A binder for this site on the PPOX class F420-dependent oxidoreductase from a Gammaproteobacteria bacterium faces a problem of mixed charge. Aspartates and glutamates lie close to arginines, with tyrosines and valines among them, so a side chain that suits one neighbor may repel the next. Our binder is a 121-residue nanobody. All structures and binding effects here are computed, and none is measured.

Target: MDINARYISFRTFRRSGIAVDTPVWFASVDPDSHYLFSAADAGKVKRVKNSSTAQMATCDMRGGTLGLWHDCHAYVVLDSAETNIAYALLTRKYGWQMRFTNFFSRLSGRINQRAVIRLESGK

Starting nanobody: QVQLVESGGGLVQAGGSLRLSCAASGFTSSITWLRWYRQAPGKEREWVAAILGSGGSAYYADSVKGRFTISRDNAKNTVYLQMNSLKPEDTAVYYCNVTVDLSRTYPERYWGQGTQVTVSA

Backbone model:
């Protein structure tokens, strides 16, 4: 997967097996490990808590121009040290866009209502 | 000289246990992630477990969850994989892998030589 892409389509599954795809920002530790963030009450977070099975593909901002799908395992990050690493990587990749998003989340009081998800794909 | 040396593999009966070790030496940058992978004959290499370099967060592939435990010795650059309730499908060469230096655009990854684990029925 191209770790320099701006977006991935993050595919999670309902209990029924139905796939739900959402375009997200992501930042990589290496080619096999990635982080994204989301609202803690988002459907993708609930689905990850139910099952670690997930897929990812590079995409554009709207989820189009899909690359190849890669199987992965998704986990909600609970450790604060790991959360800090994830946000540092995201801030380095997205720069002012990430700082802008953080600023408005602080104004709205939503900065503490986020979850970080780790993707592990090492095949 | 950067080195990763795996040990602790061998032959064990199904239901048995083994503990793998990976000794890391010669690193000048902080180790960020330590991982175990395995490769069975004729199959692609697959990820097994990962641990954060600080020893906090640990993650497991679904096929080994509840049976395998990854850990790190606080005083040593050594990562362990405790493998319990072994099954014949766990038969593979097990590889240690580390990631260092997240300050670079493409962090460096290092691999060990591997250690054979064989689980007989």
């Amino acid at each position: 997967m191209d770790i320099n892409a701006r977006y991935i389509s993050f595919r999670t599954f309902r209990r029924s097996g139905i796939a739900v795809d959402t375009p997200v920002w992501f930042a990589s530790v290496d080619p096999d490990s990635h982080y994204l963030f989301s609202a803690a009450d988002a459907g993708k977070v609930k689905r990850v808590k139910n099952s670690s099975t997930a897929q990812m593909a590079t995409c554009d901002m709207r989820g189009g121009t899909l690359g190849l799908w890669h199987d992965c395992h998704a986990y909600v990050v609970l450790d604060s040290a790991e959360t800090n690493i994830a946000y540092a990587l995201l801030t380095r990749k997205y720069g002012w866009q990430m700082r802008f998003t953080n600023f408005f989340s602080r104004l709205s009081g939503r900065i503490n209502q986020r979850a970080v998800i780790r993707l592990e794909s090492g095949k | 000289q950067v080195q990763l040396v795996e040990s602790g593999g061998g032959l064990v009966q199904a239901g048995g246990s083994l503990r793998l070790s990976c000794a890391a030496s010669g690193f000048t940058s902080s180790i960020t992630w330590l991982r175990w992978y395995r490769q069975a004959p004729g199959k692609e290499r697959e990820w097994v477990a990962a641990i954060l370099g600080s020893g906090g967060s640990a993650y497991y592939a679904d096929s080994v969850k509840g049976r395998f435990t990854i850990s790190r010795d606080n005083a040593k650059n050594t990562v362990y994989l405790q493998m319990n309730s072994l099954k014949p499908e766990d038969t593979a060469v097990y590889y240690c892998n580390v990631t260092v230096d997240l300050s670079r655009t493409y962090p460096e990854r290092y691999w060990g030589q591997g250690t054979q684990v064989t689980v007989s029925a």

Numbering runs sequentially along each chain, without an antibody scheme. Every mutation is in the nanobody, and the starting design is the first lead.

## Candidate 1: A50→S/L102→R

A50, in CDR2, grazes target R118. L102, in CDR3, packs against target V29 and hydrogen-bonds through its backbone to target R92. Computed against the current lead, the pair is strongly negative for binding. No reliable pose emerges, though arginine plausibly suits a valine neighbor less well than leucine does.

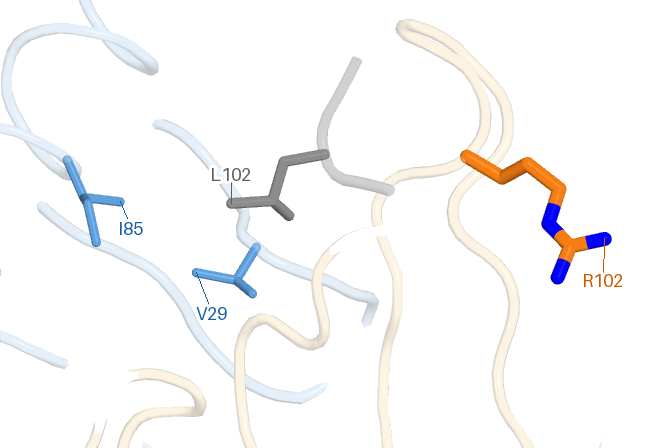
L102→R on the earlier design's pose, with the old side chain gray, the new one orange and target V29 and I85 blue. Dashes in these pictures mark polar contacts in a single prediction; the discussion ignores those that don't recur across predictions.

## Candidate 2: W33→V/Y59→W

W33, in CDR1, rests on target V29, E82 and R118. Y59, in CDR2, lies against target Y75, E82 and R118 and hydrogen-bonds to E82. Benchmarked against the current lead, this variant ranks about equally for predicted binding and is not kept.

The pose shifts. V33 reaches only target V29, while W59 covers target E82, R118 and E120 and hydrogen-bonds to E120. Framework W47 loses its packing on target Y75 and its backbone bond to target G122, but binder R35 moves clear of the like-charged target R118. The gains and losses may cancel.

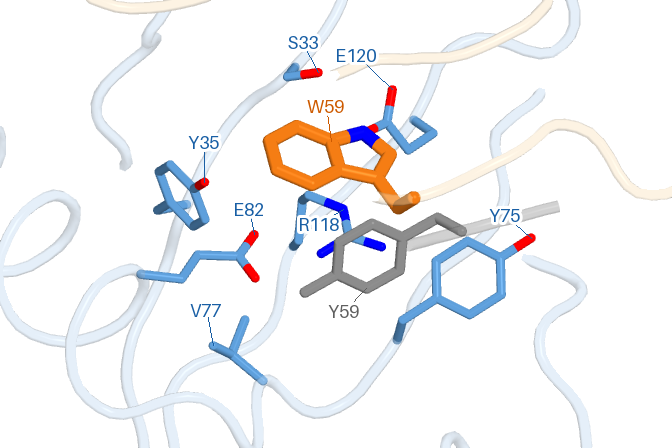
Y59→W with target Y75, E82, R118 and E120.

## Candidate 3: S57→K/Y106→F

S57, in CDR2, hydrogen-bonds to target E82, while Y106, in CDR3, has no lasting contact. Versus the current lead, the variant is predicted to be the weaker binder. Its placement is uncertain. Lysine could pair with glutamate in principle, but may be too long to replace serine's short hydrogen bond.

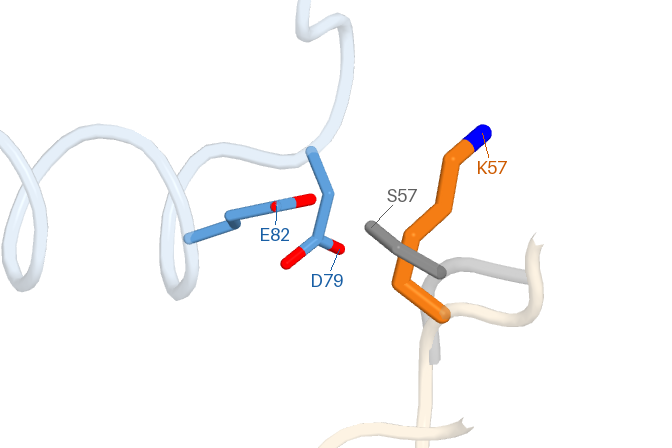
S57→K with target D79 and E82.

## Candidate 4: W33→F/L52→I

W33 and the CDR2 residue L52 both pack against target E82, with W33 also covering target V29 and R118. The computed effect on binding, relative to the current lead, is negative. With no dependable pose, we cannot tell whether the smaller ring or isoleucine's branching is responsible.

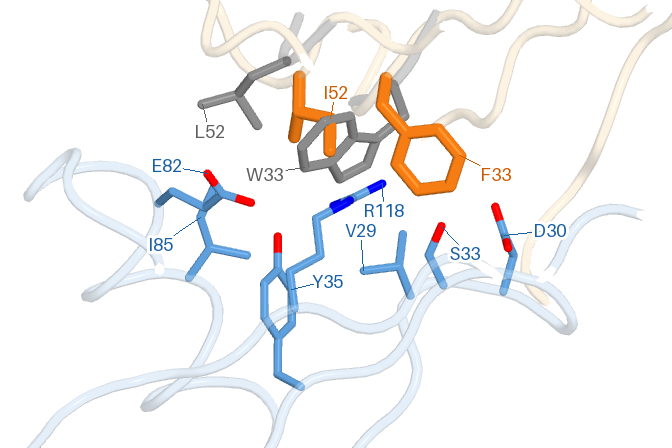
W33→F/L52→I on the earlier pose, with target V29, E82 and R118.

## Candidate 5: W33→V/Y59→L

Both original aromatic rings lie against target E82 and R118. The variant ranks far below the current lead for predicted binding and finds no settled pose. It differs from candidate 2 only in having leucine instead of tryptophan at 59. At least alongside V33, this position seems to need a broad ring, a hydrogen-bond donor or both.

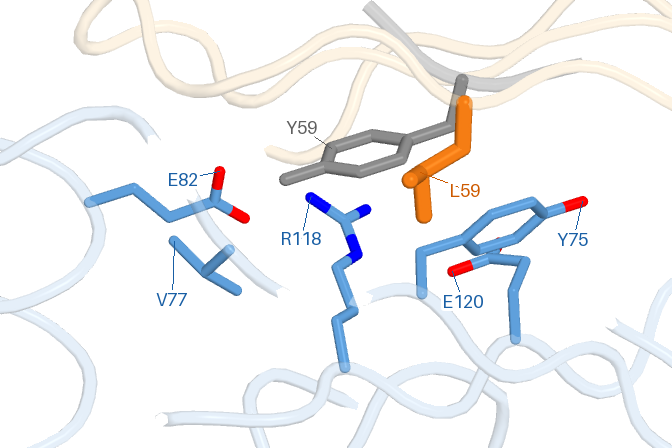
Y59→L with target Y75, E82 and R118.

## Candidate 6: Y59→L/L102→E

Y59 supplies packing and a hydrogen bond at target E82, and L102 covers target V29. This variant is expected to bind much more weakly than the current lead. It cannot be placed reliably. Leucine again lacks the ring and hydroxyl, and glutamate may add the cost of burying charge against valine.

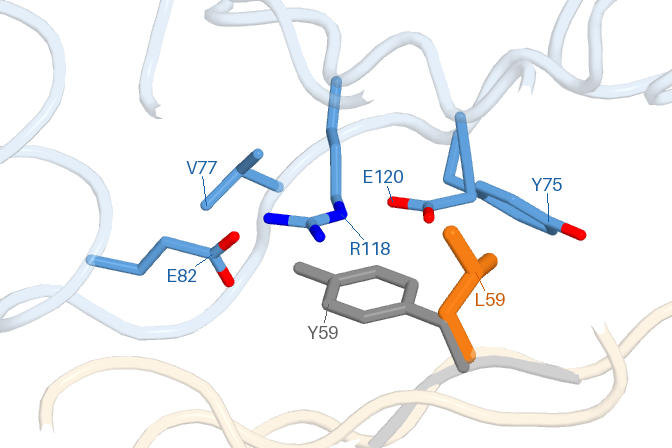
Y59→L on the earlier pose, with target Y75, E82 and R118.

## Candidate 7: T99→H/R104→E

In CDR3, T99 hydrogen-bonds to target D30, and R104 just brushes target R92. Computed against the current lead, the change is sharply negative for binding. No clear pose results. Glutamate near an arginine looks attractive, but histidine may be too bulky to reproduce threonine's bond.

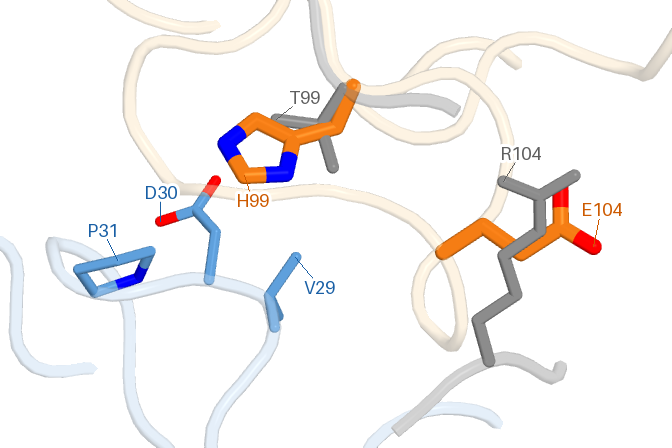
T99→H/R104→E on the earlier pose, with target V29, D30 and P31.

## Candidate 8: S57→K/S103→Q

S57 bonds to target E82, whereas S103, in CDR3, lies at the fringe of target R92. Benchmarked against the current lead, the variant ranks much lower for predicted binding, without a trustworthy pose. A second setback with K57 casts suspicion on the lysine, although it never appears alone.

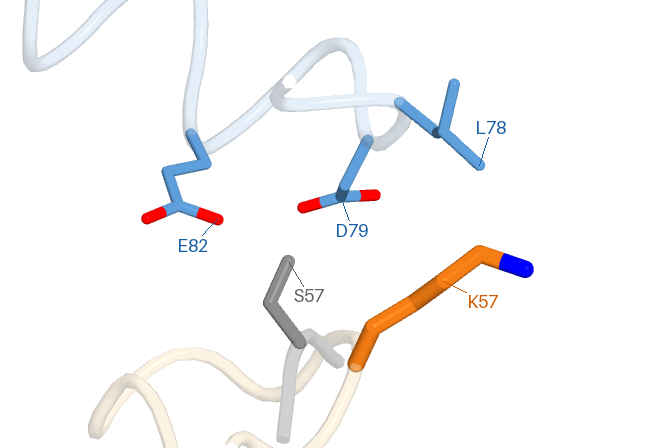
S57→K on the earlier pose, with target L78, D79 and E82.

## Candidate 9: Y106→V/R109→L

Y106 has no regular partner, while R109, also in CDR3, packs on target D30 and forms a salt bridge with target D32. Versus the current lead, this is predicted to be a far weaker binder. Its pose is unresolved. Leucine cannot form the salt bridge, which is the likelier explanation.

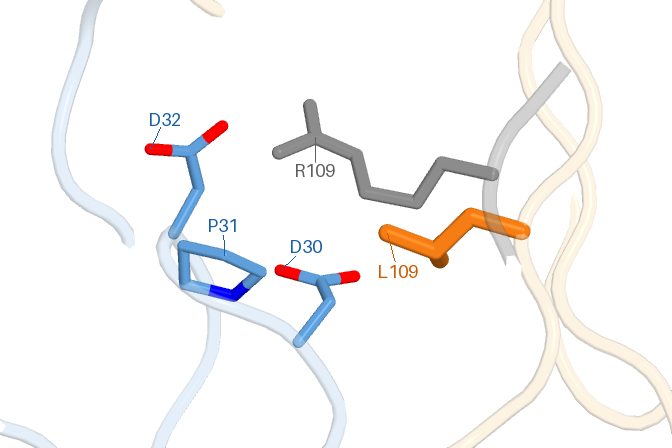
R109→L with target D30, P31 and D32.

## Candidate 10: W33→Y/R109→G

W33 spans target V29, E82 and R118, and R109 pairs with target D32. The computed effect on binding is strongly negative against the current lead, and no convincing pose appears. Tyrosine keeps a ring, but glycine removes both charge and packing, so the larger loss may be at 109.

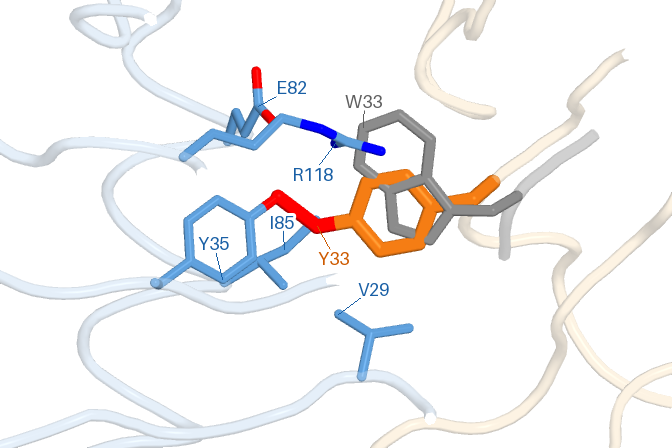
W33→Y with target V29, E82 and R118.

## Candidate 11: L52→S/Y106→L

L52 rests against target E82, and Y106 makes no consistent contact. Benchmarked against the current lead, the variant ranks far higher for predicted binding and becomes the new lead.

Neither new side chain holds a steady contact. Framework E44 gains packing on target K123, and L102 loses its backbone bond to target R92. These changes do not explain so large a gain. Removing leucine may leave the target's E82 carboxylate better solvated, or L106 may alter how CDR3 sits, but the two mutations cannot be separated.

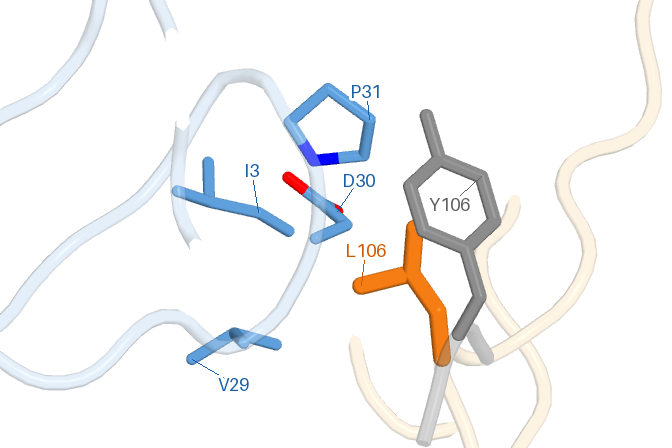
Y106→L with target I3, V29, D30 and P31.

## Candidate 12: S57→D/L106→R

S57 still hydrogen-bonds to target E82, and the new L106 has no fixed partner. The variant is expected to bind far more weakly than the current lead. It has no reliable pose. Aspartate would probably repel the glutamate, and since lysine also fared poorly, position 57 may prefer to be small and neutral.

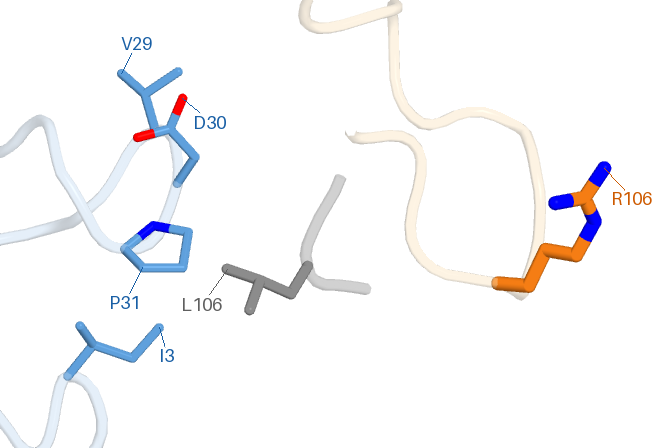
L106→R on the earlier pose, with target I3, V29, D30 and P31.

## Candidate 13: W33→Y/R109→Y

In this lead, W33 packs on target E82 and R118, and R109 keeps its salt bridge to target D32. Computed against that lead, the pair is heavily negative for binding, with placement uncertain. Tyrosine at 109 offers bulk and a hydroxyl, but the positive charge is probably what this acidic loop needs.

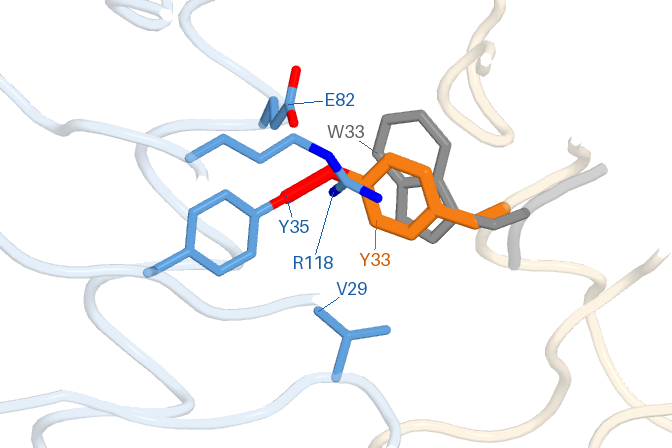
W33→Y with target V29, E82 and R118.

## Candidate 14: T32→V/R35→K

Both positions are in CDR1. T32 has no stable contact. R35 forms salt bridges with target D30 and E120, packs on E120 and hydrogen-bonds to target S33, but sits near the like-charged target R118. The variant ranks above the current lead for predicted binding and replaces it.

K35 keeps both bridges and the hydrogen bond, remains near target R118, and no longer packs on target E120. V32 grazes target V29, which W33 touches again. Framework D62 gains packing and a backbone hydrogen bond with target H73, while E44 leaves target K123. Lysine's smaller head may let the surfaces settle together, though valine could contribute too.

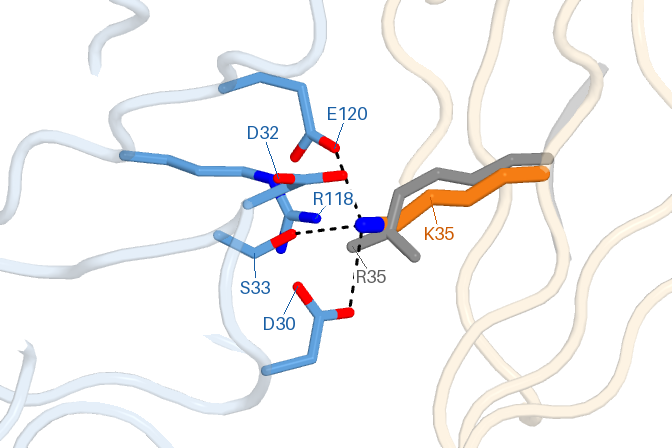
R35→K with target D30, S33, R118 and E120.

## Candidate 15: G56→R/T99→K

G56, in CDR2, is only marginally in contact with target D79. T99 packs against target D30 and hydrogen-bonds to it. Versus the current lead, the variant is predicted to be much the weaker binder, and no firm pose is found. Both mutations put positive charge near aspartates, yet may need more room than these sites offer.

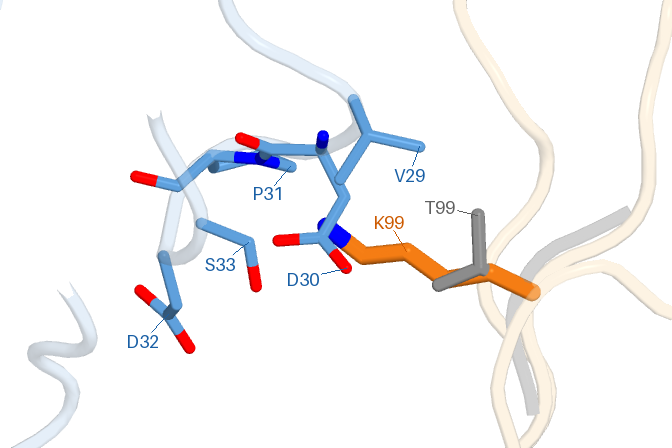
T99→K on the earlier pose, with target D30, P31 and D32.

## Candidate 16: S103→H/R109→D

S103 skims target R92, while R109 lies along target D30 and P31 and bridges to target D32. The computed effect on binding is strongly negative relative to the current lead. The pose is undetermined, but charge reversal beside two aspartates would be expected to turn attraction into repulsion.

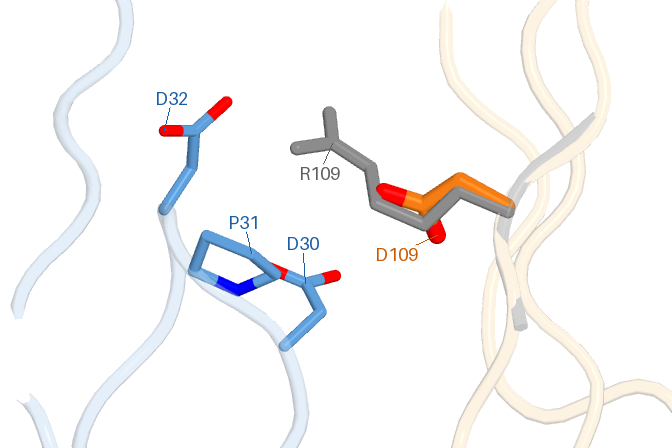
R109→D on the earlier pose, with target D30, P31 and D32.

## Candidate 17: G56→A/Y59→A

G56 sits at the edge of target D79, and Y59 covers target Y75, E82 and R118. Benchmarked against the current lead, the variant ranks far lower for predicted binding and lacks a dependable pose. Losing the ring and its bond to target E82 is the likely cause, although glycine's backbone freedom may also matter.

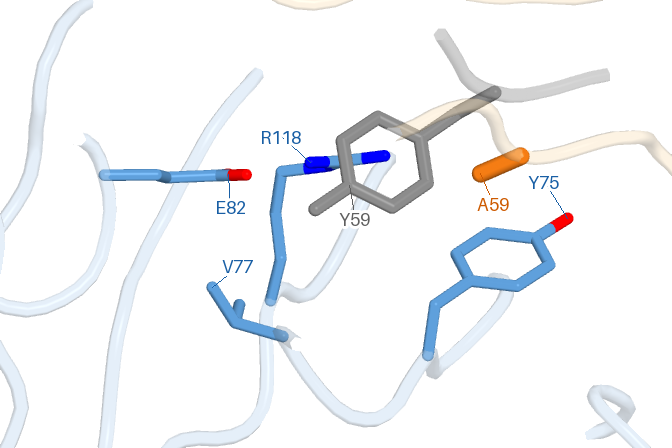
Y59→A with target Y75, V77, E82 and R118.

## The resulting design

Candidate 14 is the best overall, carrying T32→V/R35→K/L52→S/Y106→L. It is predicted to bind far better than the start, and its interface is modelled with confidence.

Final nanobody: QVQLVESGGGLVQAGGSLRLSCAASGFTSSIVWLKWYRQAPGKEREWVAAISGSGGSAYYADSVKGRFTISRDNAKNTVYLQMNSLKPEDTAVYYCNVTVDLSRTLPERYWGQGTQVTVSA

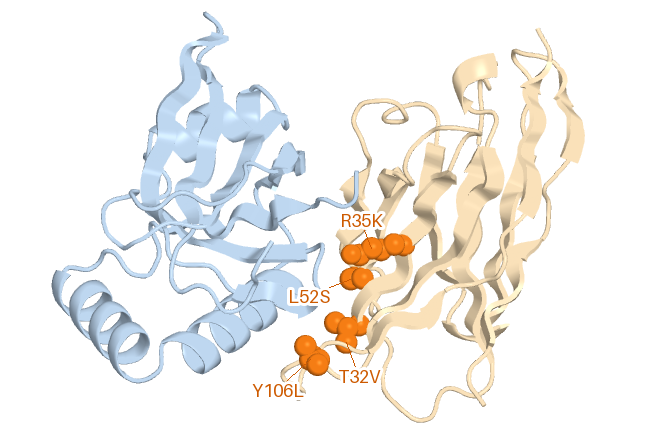
The final complex, target pale blue and nanobody pale orange, with side chains changed from the start as orange spheres.

## What this target wants

Because the mutations come in pairs, preferences at single positions are inferences. The predictions favor positive charge at two binder positions: lysine at 35, between target D30 and E120, and arginine at 109, beside target D32. They also favor an aromatic hydrogen-bond donor at 59, over target E82 and R118. W33 shares that patch, though valine there is tolerated alongside W59.

Small, neutral hydroxyl side chains suit the binder's 57 and 99, which bond to target E82 and D30 respectively. Binder L102 and P107 provide nonpolar cover for target V29 to P31. The framework contributes through W47 on target H73, Y75 and E120, and through hydrogen bonds from Y37, Y60 and D62, though none of these is varied. Binder S52 with L106, and V32 with K35, are favored as pairs.

The predictions argue against removing the charge at 109, putting an aliphatic residue at 59, or introducing charge at 57, 99 or 102. On this surface, a nearby opposite charge is not reason enough to add a long, charged side chain.